Researcher: The target is the DZANK-type domain-containing protein from unclassified Candidatus Omnitrophota.

Target sequence: MFGGISLKQGGAALEITEVKVYPKSRGNRKLKAYATVTFDNAFVVRNVKVIEGGKGLFVAMPSRKVQRPCPRCRKSNSIASRFCNFCGIPLELPRNFNPQQETRDIAHPITQEFRSYLEQKVLEAYEQEVKKRAQTDSQTV

Starting minibinder: QNFKNILNVFKADYGWIGSIIVKEGDRYVVYENEPSPYGGRFIKVLSTDDYQEAENKARELAQ

The predicted pose of the binder on its target:
């Protein structure tokens, strides 16, 4: 359709009102930046990531590792931990383990339309921040 | 993508599992994570009968 189609169709809209990008300067191979995204000037999500995937840059939401109890001491450990962090016994990975389910997003878009909008905004801000820093570095020399 | 016999996992710089070693029959098979917003995909990159070769490769891929 037109490039001017508003994401506000169908009622109340959630608007991204600021994106702050923090590029990684150490030459990390795949993690390119962190970002902080502000919605409606009222709500912030931190630890959004810009990652180089197999098909180019993409945006990952903040996530936490899925937890499971130790069979001996019952204290929580990450599902992929090899040993209990508390009592030291070995922990076996689940028999039918999906490594892509090791983590769970703590905030995420629930529609594909909003996911594409969020990704576009973060990647645009990333490119602008990289460009800005290249210009500033050239001027300060 | 489920795996029945994961022997080891290696974390990547982006905080997710970047590579795994799987036992498939009598082989050690190394998969590399190709991450994406749609869940990504673990791609087979090596099959060997030498566990140390598999571990060296998996560690290299996760860096």
């Amino acid at each position: 359709m037109f490039g001017g189609i508003s994401l506000k169709q169908g009622g109340a809209a959630l608007e991204i009102t600021e994106v702050k990008v923090y590029p990684k300067s150490r030459g990390n191979r795949k993690l390119k930046a962190y970002a902080t995204v502000t919605f409606d000037n009222a709500f912030v999500v931190r630890n959004v990531k810009v990652i180089e995937g197999g098909k180019g840059l993409f945006v990952a939401m903040p996530s936490r590792k899925v937890q499971r109890p130790c069979p001996r001491c019952r204290k929580s450990n990450s599902i992929a931990s090899r040993f209990c962090n508390f009592c030291g016994i070995p922990l076996e990975l689940p028999r039918n383990f999906n490594p892509q389910q090791e983590t769970r997003d703590i905030a995420h878009p629930i529609t594909q339309e909003f996911r594409s909008y969020l990704e576009q905004k973060v990647l645009e801000a990333y490119e602008q921040e990289v460009k800005k820093r290249a210009q500033t570095d050239s001027q300060t020399v | 993508q489920n795996f029945k016999n994961i022997l080891n996992v290696f974390k990547a710089d982006y905080g997710w599992i970047g590579s795994i070693i799987v036992k498939e029959g009598d082989r050690y098979v190394v998969y590399e994570n190709e991450p994406s917003p749609y869940g990504g995909r673990f791609i087979k990159v090596l099959s060997t009968d030498d566990y140390q070769e598999a571990e060296n490769k998996a560690r290299e891929l996760a860096q």

Modeller: Every structure and binding outcome here is computed, not measured.

Researcher: Binder R41, on strand 4, grazes target Q100. Does binding survive R41Y intact?

Modeller: Yes, intact, as predicted. Tyrosine also just brushes Q100, so this position probably contributes little. The edit is not kept.

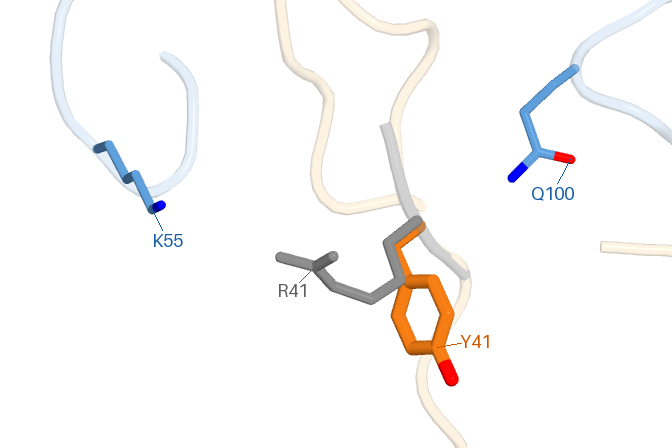
R41Y beside target K55 and Q100, with the old side chain gray, the new one orange and target residues blue. In every panel, a dashed line is a polar contact in that particular model; a bond that most other predictions lack is treated as absent in the text.

Researcher: Binder loop residue N5 lightly touches target R95. Tell me whether N5D affects binding.

Modeller: It doesn't appear to in the predictions. Aspartate finds no lasting partner, and binder Q1 loses its backbone hydrogen bond to target Q100. The starting design remains the running best.

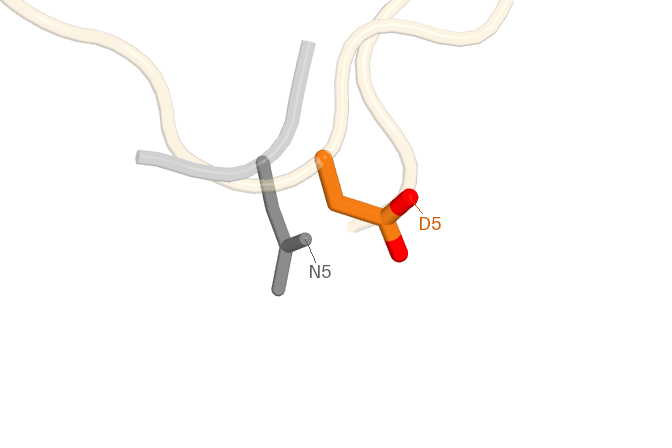
N5D, with no target residue near enough to draw.

Researcher: L61, in the binder's helix, has no stable target contact. Tell me plainly whether L61V helps or harms binding.

Modeller: Neither, really, as modelled. Valine skims target K30. Binder D13 loses hydrogen bonds to the target's R29–L31 backbone, perhaps offset by binder Y14 and P35 settling against target L31 and K30. Leucine stays.

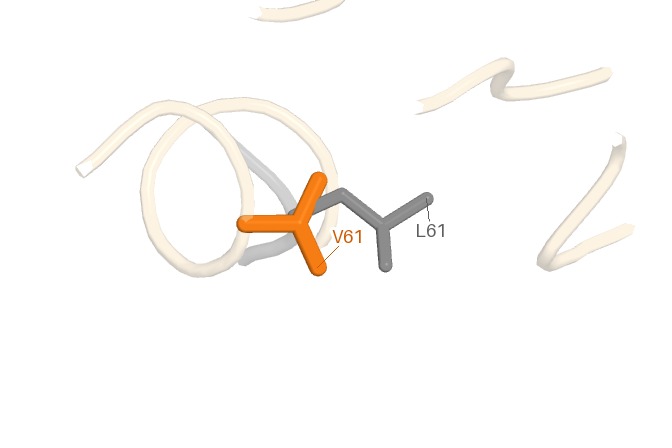
L61V, with no target residue within drawing range.

Researcher: In the binder's loops, W16 rests on target F58 and A60, and P37 on F58; binder I20, on strand 2, grazes target P99. Tighter or looser binding after W16Y, I20K and P37N?

Modeller: Far looser, by prediction, with no reliable placement of the binder. Less nonpolar cover for target F58 could be responsible, but the edits cannot be judged separately. None is kept.

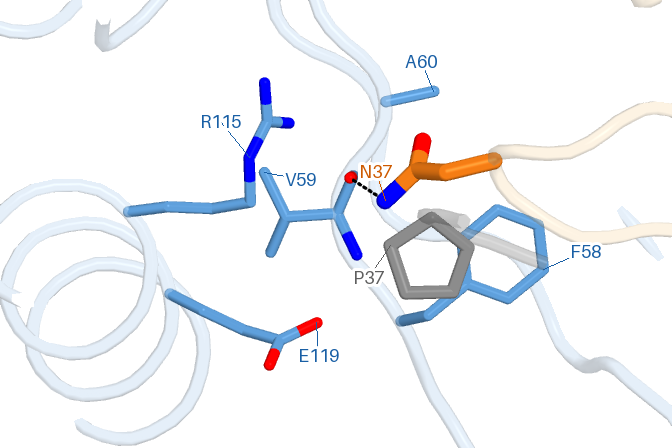
P37N with target F58, V59, A60, R115 and E119.

Researcher: Binder L7, on strand 1, brushes target R82, binder P37 lies against target F58, and binder N56, in the helix, has no lasting contact. Does binding survive L7M, P37R and N56D intact?

Modeller: Yes, and predicted binding improves. Binder R37 still covers F58 and adds a salt bridge to target E119, plausibly because arginine combines a long nonpolar stem with a charged tip. Binder M7 makes a backbone hydrogen bond to R82, while D56 stays unengaged. This variant alone cannot divide the credit, and all three edits enter the running best.

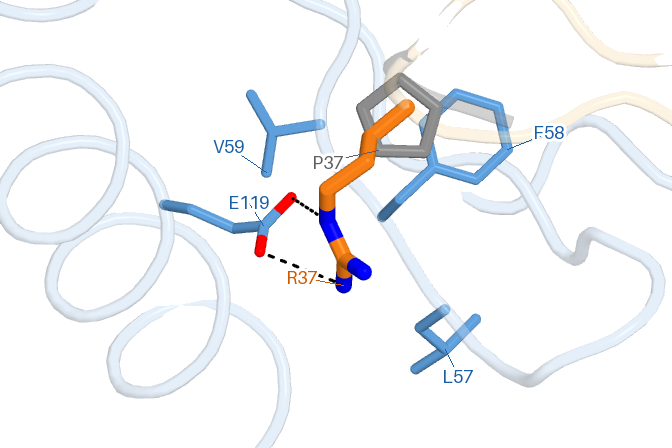
P37R with target L57, F58, V59 and E119.

Researcher: Binder G40, on strand 4, only just reaches target Q100. Tell me whether G40S affects binding.

Modeller: It doesn't appear to in this model. Serine nestles against Q100 and makes a backbone hydrogen bond to it, but other contacts fade, including binder W16 with target I51. The changes may cancel, and the running best is unchanged.

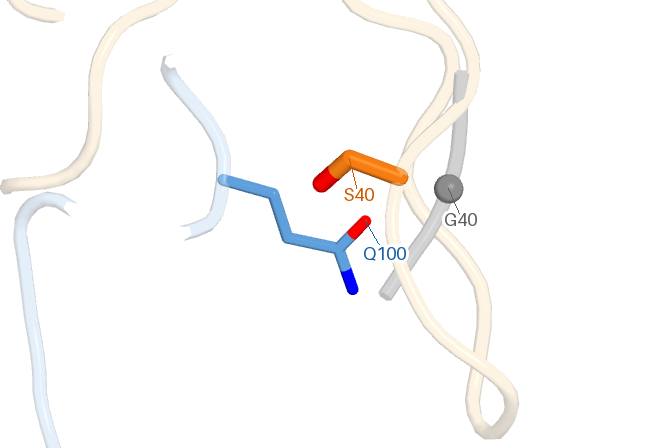
G40S with target Q100.

Researcher: Binder loop residue Y14 lies against target K30, L31 and I51. Tell me plainly whether Y14F helps or harms.

Modeller: It harms predicted binding severely, leaving no dependable pose. Only the hydroxyl is removed, which suggests that it matters, though the contacts don't show how. Tyrosine stays.

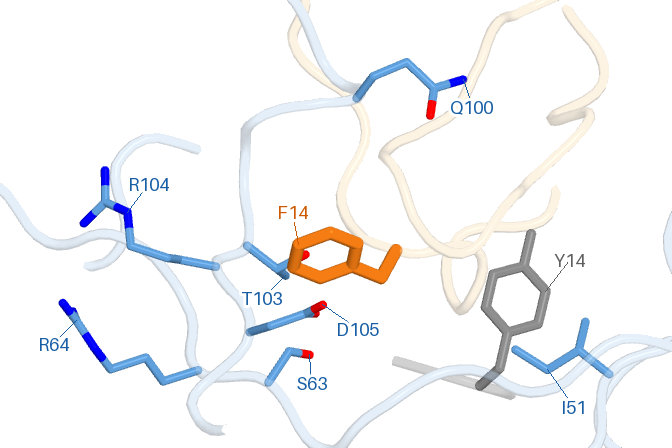
Y14F laid onto the earlier design's pose, with target I51, S63, R64, T103 and D105 among the residues drawn.

Researcher: Binder L61 now makes a backbone hydrogen bond to target R29. Tighter or looser after L61E?

Modeller: Much looser in the prediction, with no trustworthy bound arrangement, so the edit is dropped. Since valine is tolerated in the starting design, the position may need a nonpolar side chain to support the binder's fold, even with an arginine nearby.

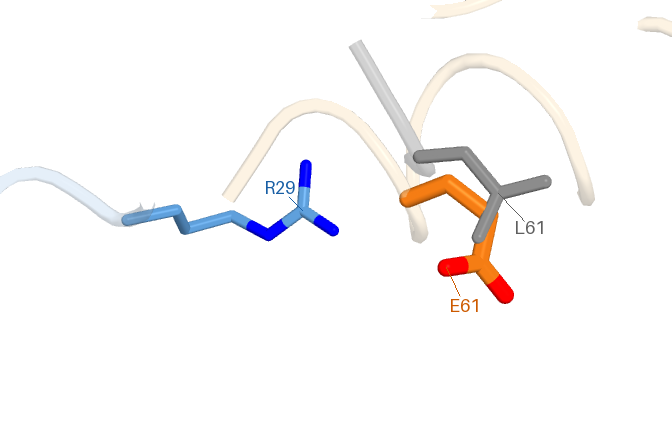
L61E laid onto the earlier design's pose, with target R29.

Researcher: Binder K11, on strand 1, forms a salt bridge with target E102 but presses against the similarly charged target K65. Does binding survive K11D intact?

Modeller: Yes, and it is predicted to improve. Aspartate pairs with K65, although it now sits near the negative E102. Complementing K65 apparently matters more. Binder I17 also gains a backbone hydrogen bond to E102, while binder F3 lets go of target F97 and P99. K11D joins the running best.

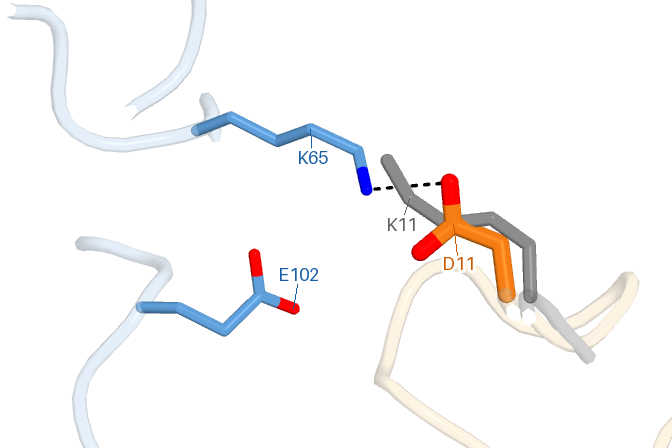
K11D with target K65 and E102.

Researcher: In this design, binder G40 has a backbone hydrogen bond to target Q100. Tell me whether G40S affects binding here.

Modeller: It seems to: modelled binding improves. Serine keeps that bond and adds packing against Q100. Binder Q1 also leans on Q100, binder F3 regains target P99, and binder G15 makes a backbone hydrogen bond to target K65. The same edit is neutral before K11D, so its value seems to depend on context. It is carried forward.

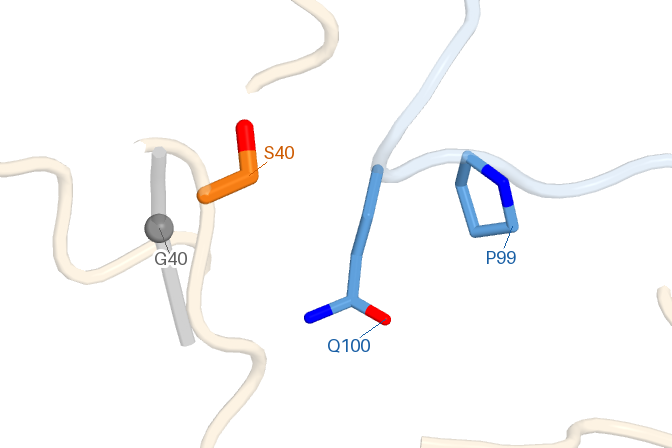
G40S with target P99 and Q100.

Researcher: In the binder's loops, D13 touches target R29 and L31, and I17 touches target F97, P99 and E102. Binder P35, on strand 3, meets target K30, G53, G54 and F58. Plainly, do D13S, I17L and P35S help or harm?

Modeller: They harm predicted binding greatly. Binder S13 hydrogen-bonds to target N28 instead, L17 keeps the packing but loses the backbone bond to E102, and S35 gives up K30 and G53. A poorer fit around the target's R29–L31 loop may contribute, but no single edit can be blamed. All are discarded.

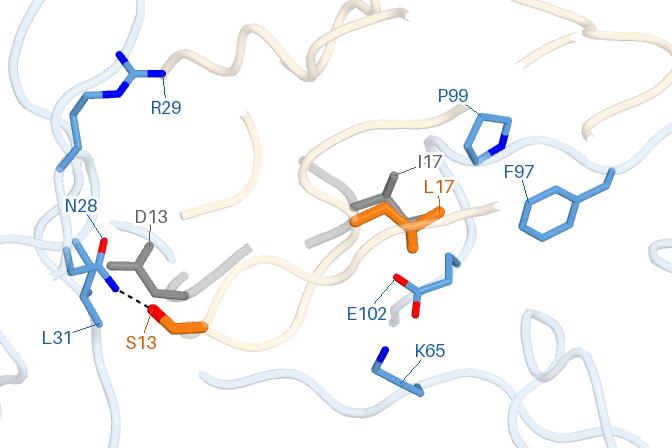
I17L and D13S with target N28, R29, L31, K65, F97, P99 and E102.

Researcher: Binder F42, on strand 4, sits against target P99 and Q100. Tighter or looser after F42W?

Modeller: Looser, as computed. Tryptophan holds only P99, and binder Q1 and F3 lose contacts with the same target loop. The larger ring probably fits this patch less well, so phenylalanine stays.

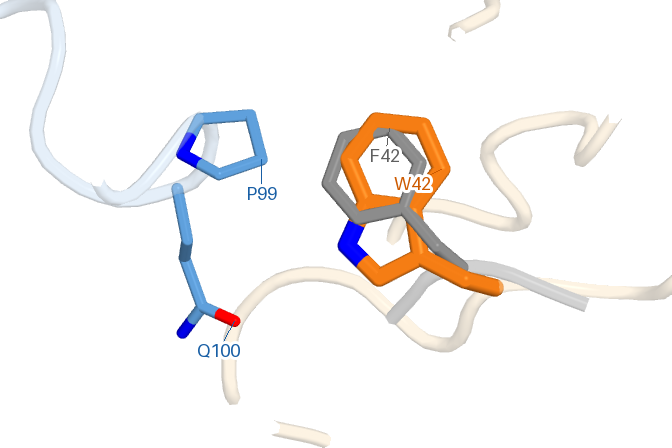
F42W with target P99 and Q100.

Researcher: Binder Y14 covers target K30, L31 and I51, binder W16 covers target F58, and binder I17 meets target F97, P99 and E102. Does binding survive Y14F, W16E and I17Y intact?

Modeller: No, it weakens sharply in the prediction. Binder F14 retains tyrosine's packing partners, but E16 leaves F58, and Y17 lies against target K65 and F97. Trading an aromatic contact for a charge is a plausible cost, though Y14F is already damaging alone. The running best stands.

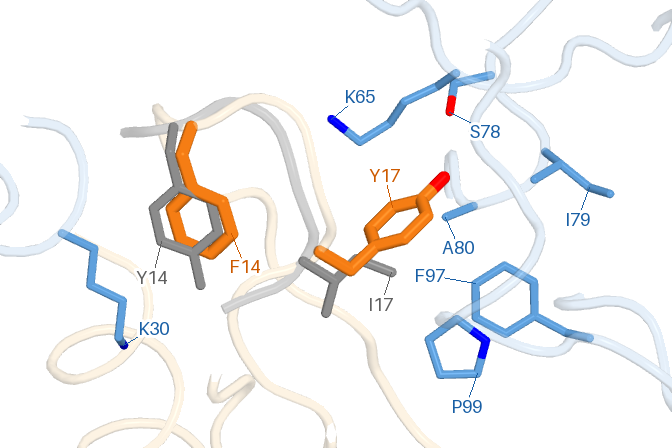
I17Y and Y14F with target K30, K65, S78, I79, A80, F97 and P99.

Researcher: Binder loop residue I6 tucks against target L93, F97 and P99. Tell me whether I6V affects binding.

Modeller: It seems to: predicted binding weakens greatly. Valine keeps L93 and F97 but misses P99, and binder Q1 and G15 lose hydrogen bonds. Isoleucine's extra carbon may be needed to span this hydrophobic patch, and it stays.

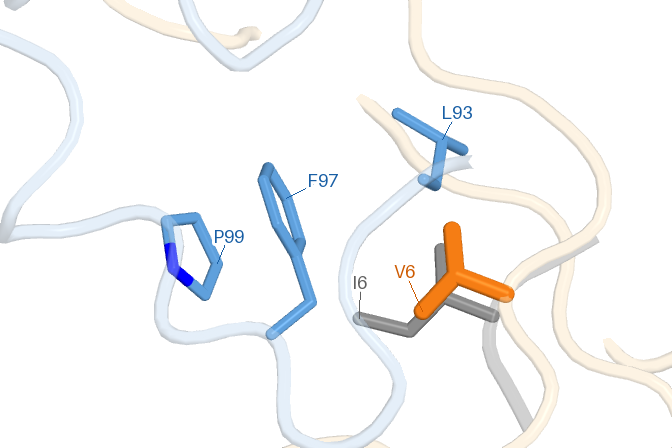
I6V with target L93, F97 and P99.

Researcher: Binder Y14 rests on target K30, L31 and I51, binder E34 on strand 3 touches target G54, and binder R37 engages target L57, F58 and E119. Plainly, do Y14M, E34K and R37M help or harm?

Modeller: They harm modelled binding badly, and no credible pose emerges. Methionine supplies neither tyrosine's ring and hydroxyl nor arginine's charge. Either loss could matter, as could the charge reversal at 34. None is retained.

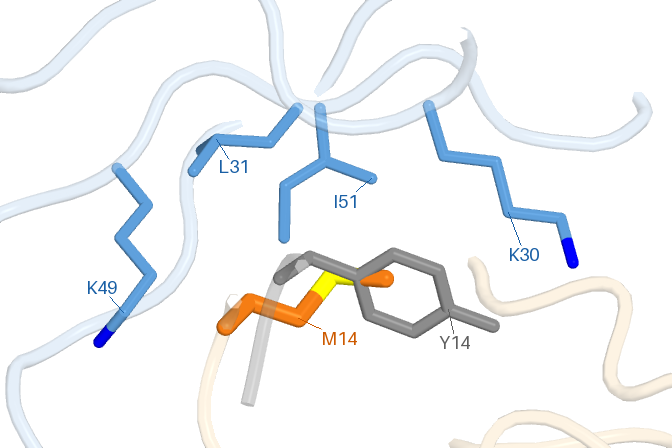
Y14M with target K30, L31, K49 and I51.

Researcher: Binder I17 contacts target F97, P99 and E102, with a backbone hydrogen bond to E102. Tighter or looser after I17Y alone?

Modeller: Looser, the model predicts. Tyrosine keeps those neighbours and also reaches target K65 and A80, but the hydrogen bond disappears and binder F3 leaves P99. The extra bulk may displace the loop, so broader contact need not mean better fit. Isoleucine stays.

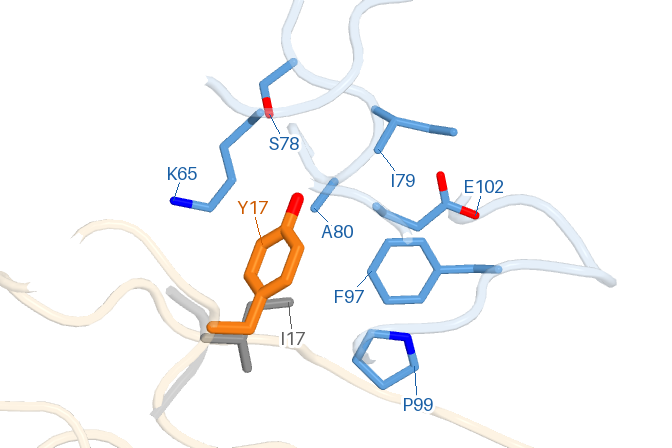
I17Y with target K65, S78, I79, A80, F97, P99 and E102.

Researcher: Binder I6 spans target L93, F97 and P99. Does binding survive I6W intact?

Modeller: No, it is predicted to weaken drastically. The binder shifts, and tryptophan lies against target R82 instead. The ring is probably too large for the original site, and the edit is dropped.

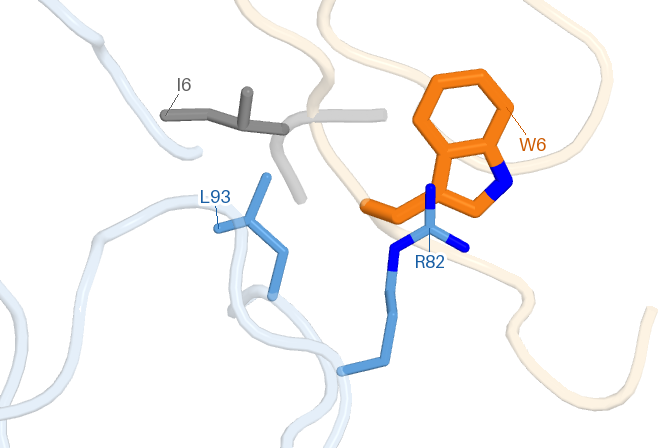
I6W with target R82 and L93, the old binder laid onto the new pose.

Researcher: Binder R37 covers target F58, hydrogen-bonds to the backbone of target L57 and pairs with target E119. Tell me whether reverting it with R37P affects binding.

Modeller: It seems to: computed binding weakens. Proline retains only F58, and binder P35 loses its backbone bond to target G54. This isolates a contribution from arginine, probably through its polar contacts, and it remains in the running best.

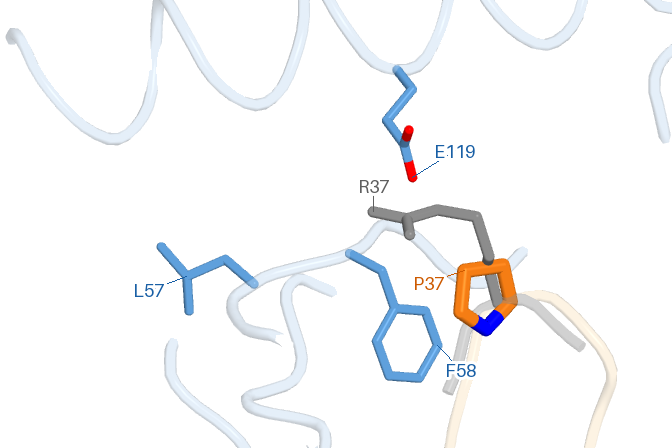
R37P with target L57, F58 and E119.

Researcher: Binder loop residue G15 makes a backbone hydrogen bond to target K65. Tell me plainly whether G15E helps or harms.

Modeller: It harms predicted binding severely, and the binder cannot be placed reliably. The loop may need glycine's small size or unusual backbone angles. Glycine stays.

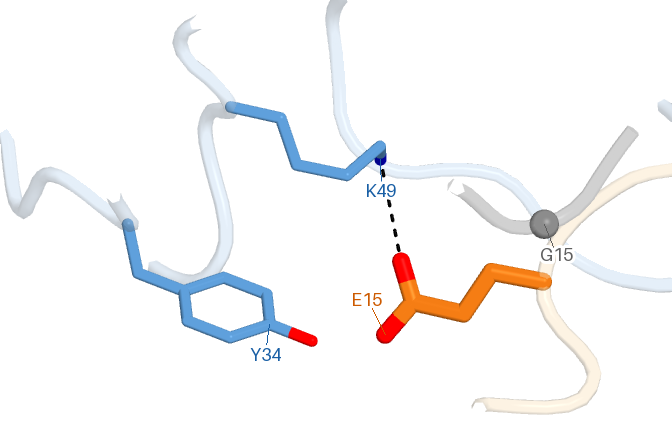
G15E with target Y34 and K49.

Researcher: Which design is best overall?

Modeller: The one carrying L7M, K11D, P37R, G40S and N56D. It is predicted to bind far better than the start, with a confidently modelled interface.

Final sequence: QNFKNIMNVFDADYGWIGSIIVKEGDRYVVYENEPSRYGSRFIKVLSTDDYQEAEDKARELAQ

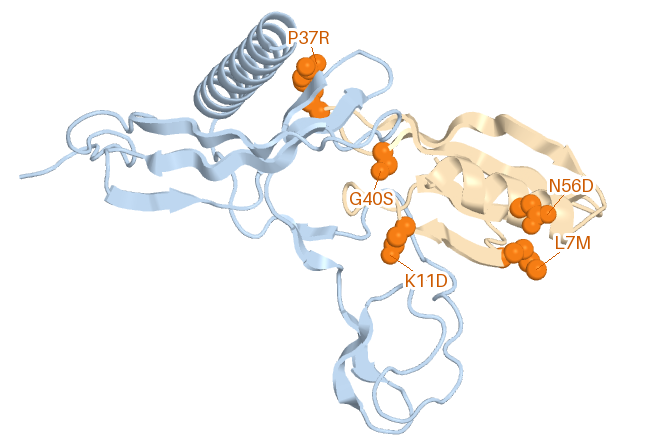
The whole final complex, with the target pale blue, the binder pale orange and side chains that differ from the start as orange spheres.

Researcher: What does this target want from a binder?

Modeller: The predictions favor closely sized nonpolar side chains along target L93, F97 and P99: isoleucine at binder positions 6 and 17, and phenylalanine at 42. They favor binder Y14 against target K30, L31 and I51, followed by glycine at 15. Binder W16 covers target F58, though no variant isolates its contribution.

Around that packing, they favor aspartate at binder 11 facing target K65, and arginine at binder 37 lying across target F58 to reach E119. With D11 present, serine at binder 40 suits target Q100.

They disfavor larger rings at binder 6, 17 and 42, shortening I6, removing the Y14 hydroxyl, and glutamate at 15 or 61. The edits tried at binder 5 and 41, on the fringe of the interface, make little predicted difference.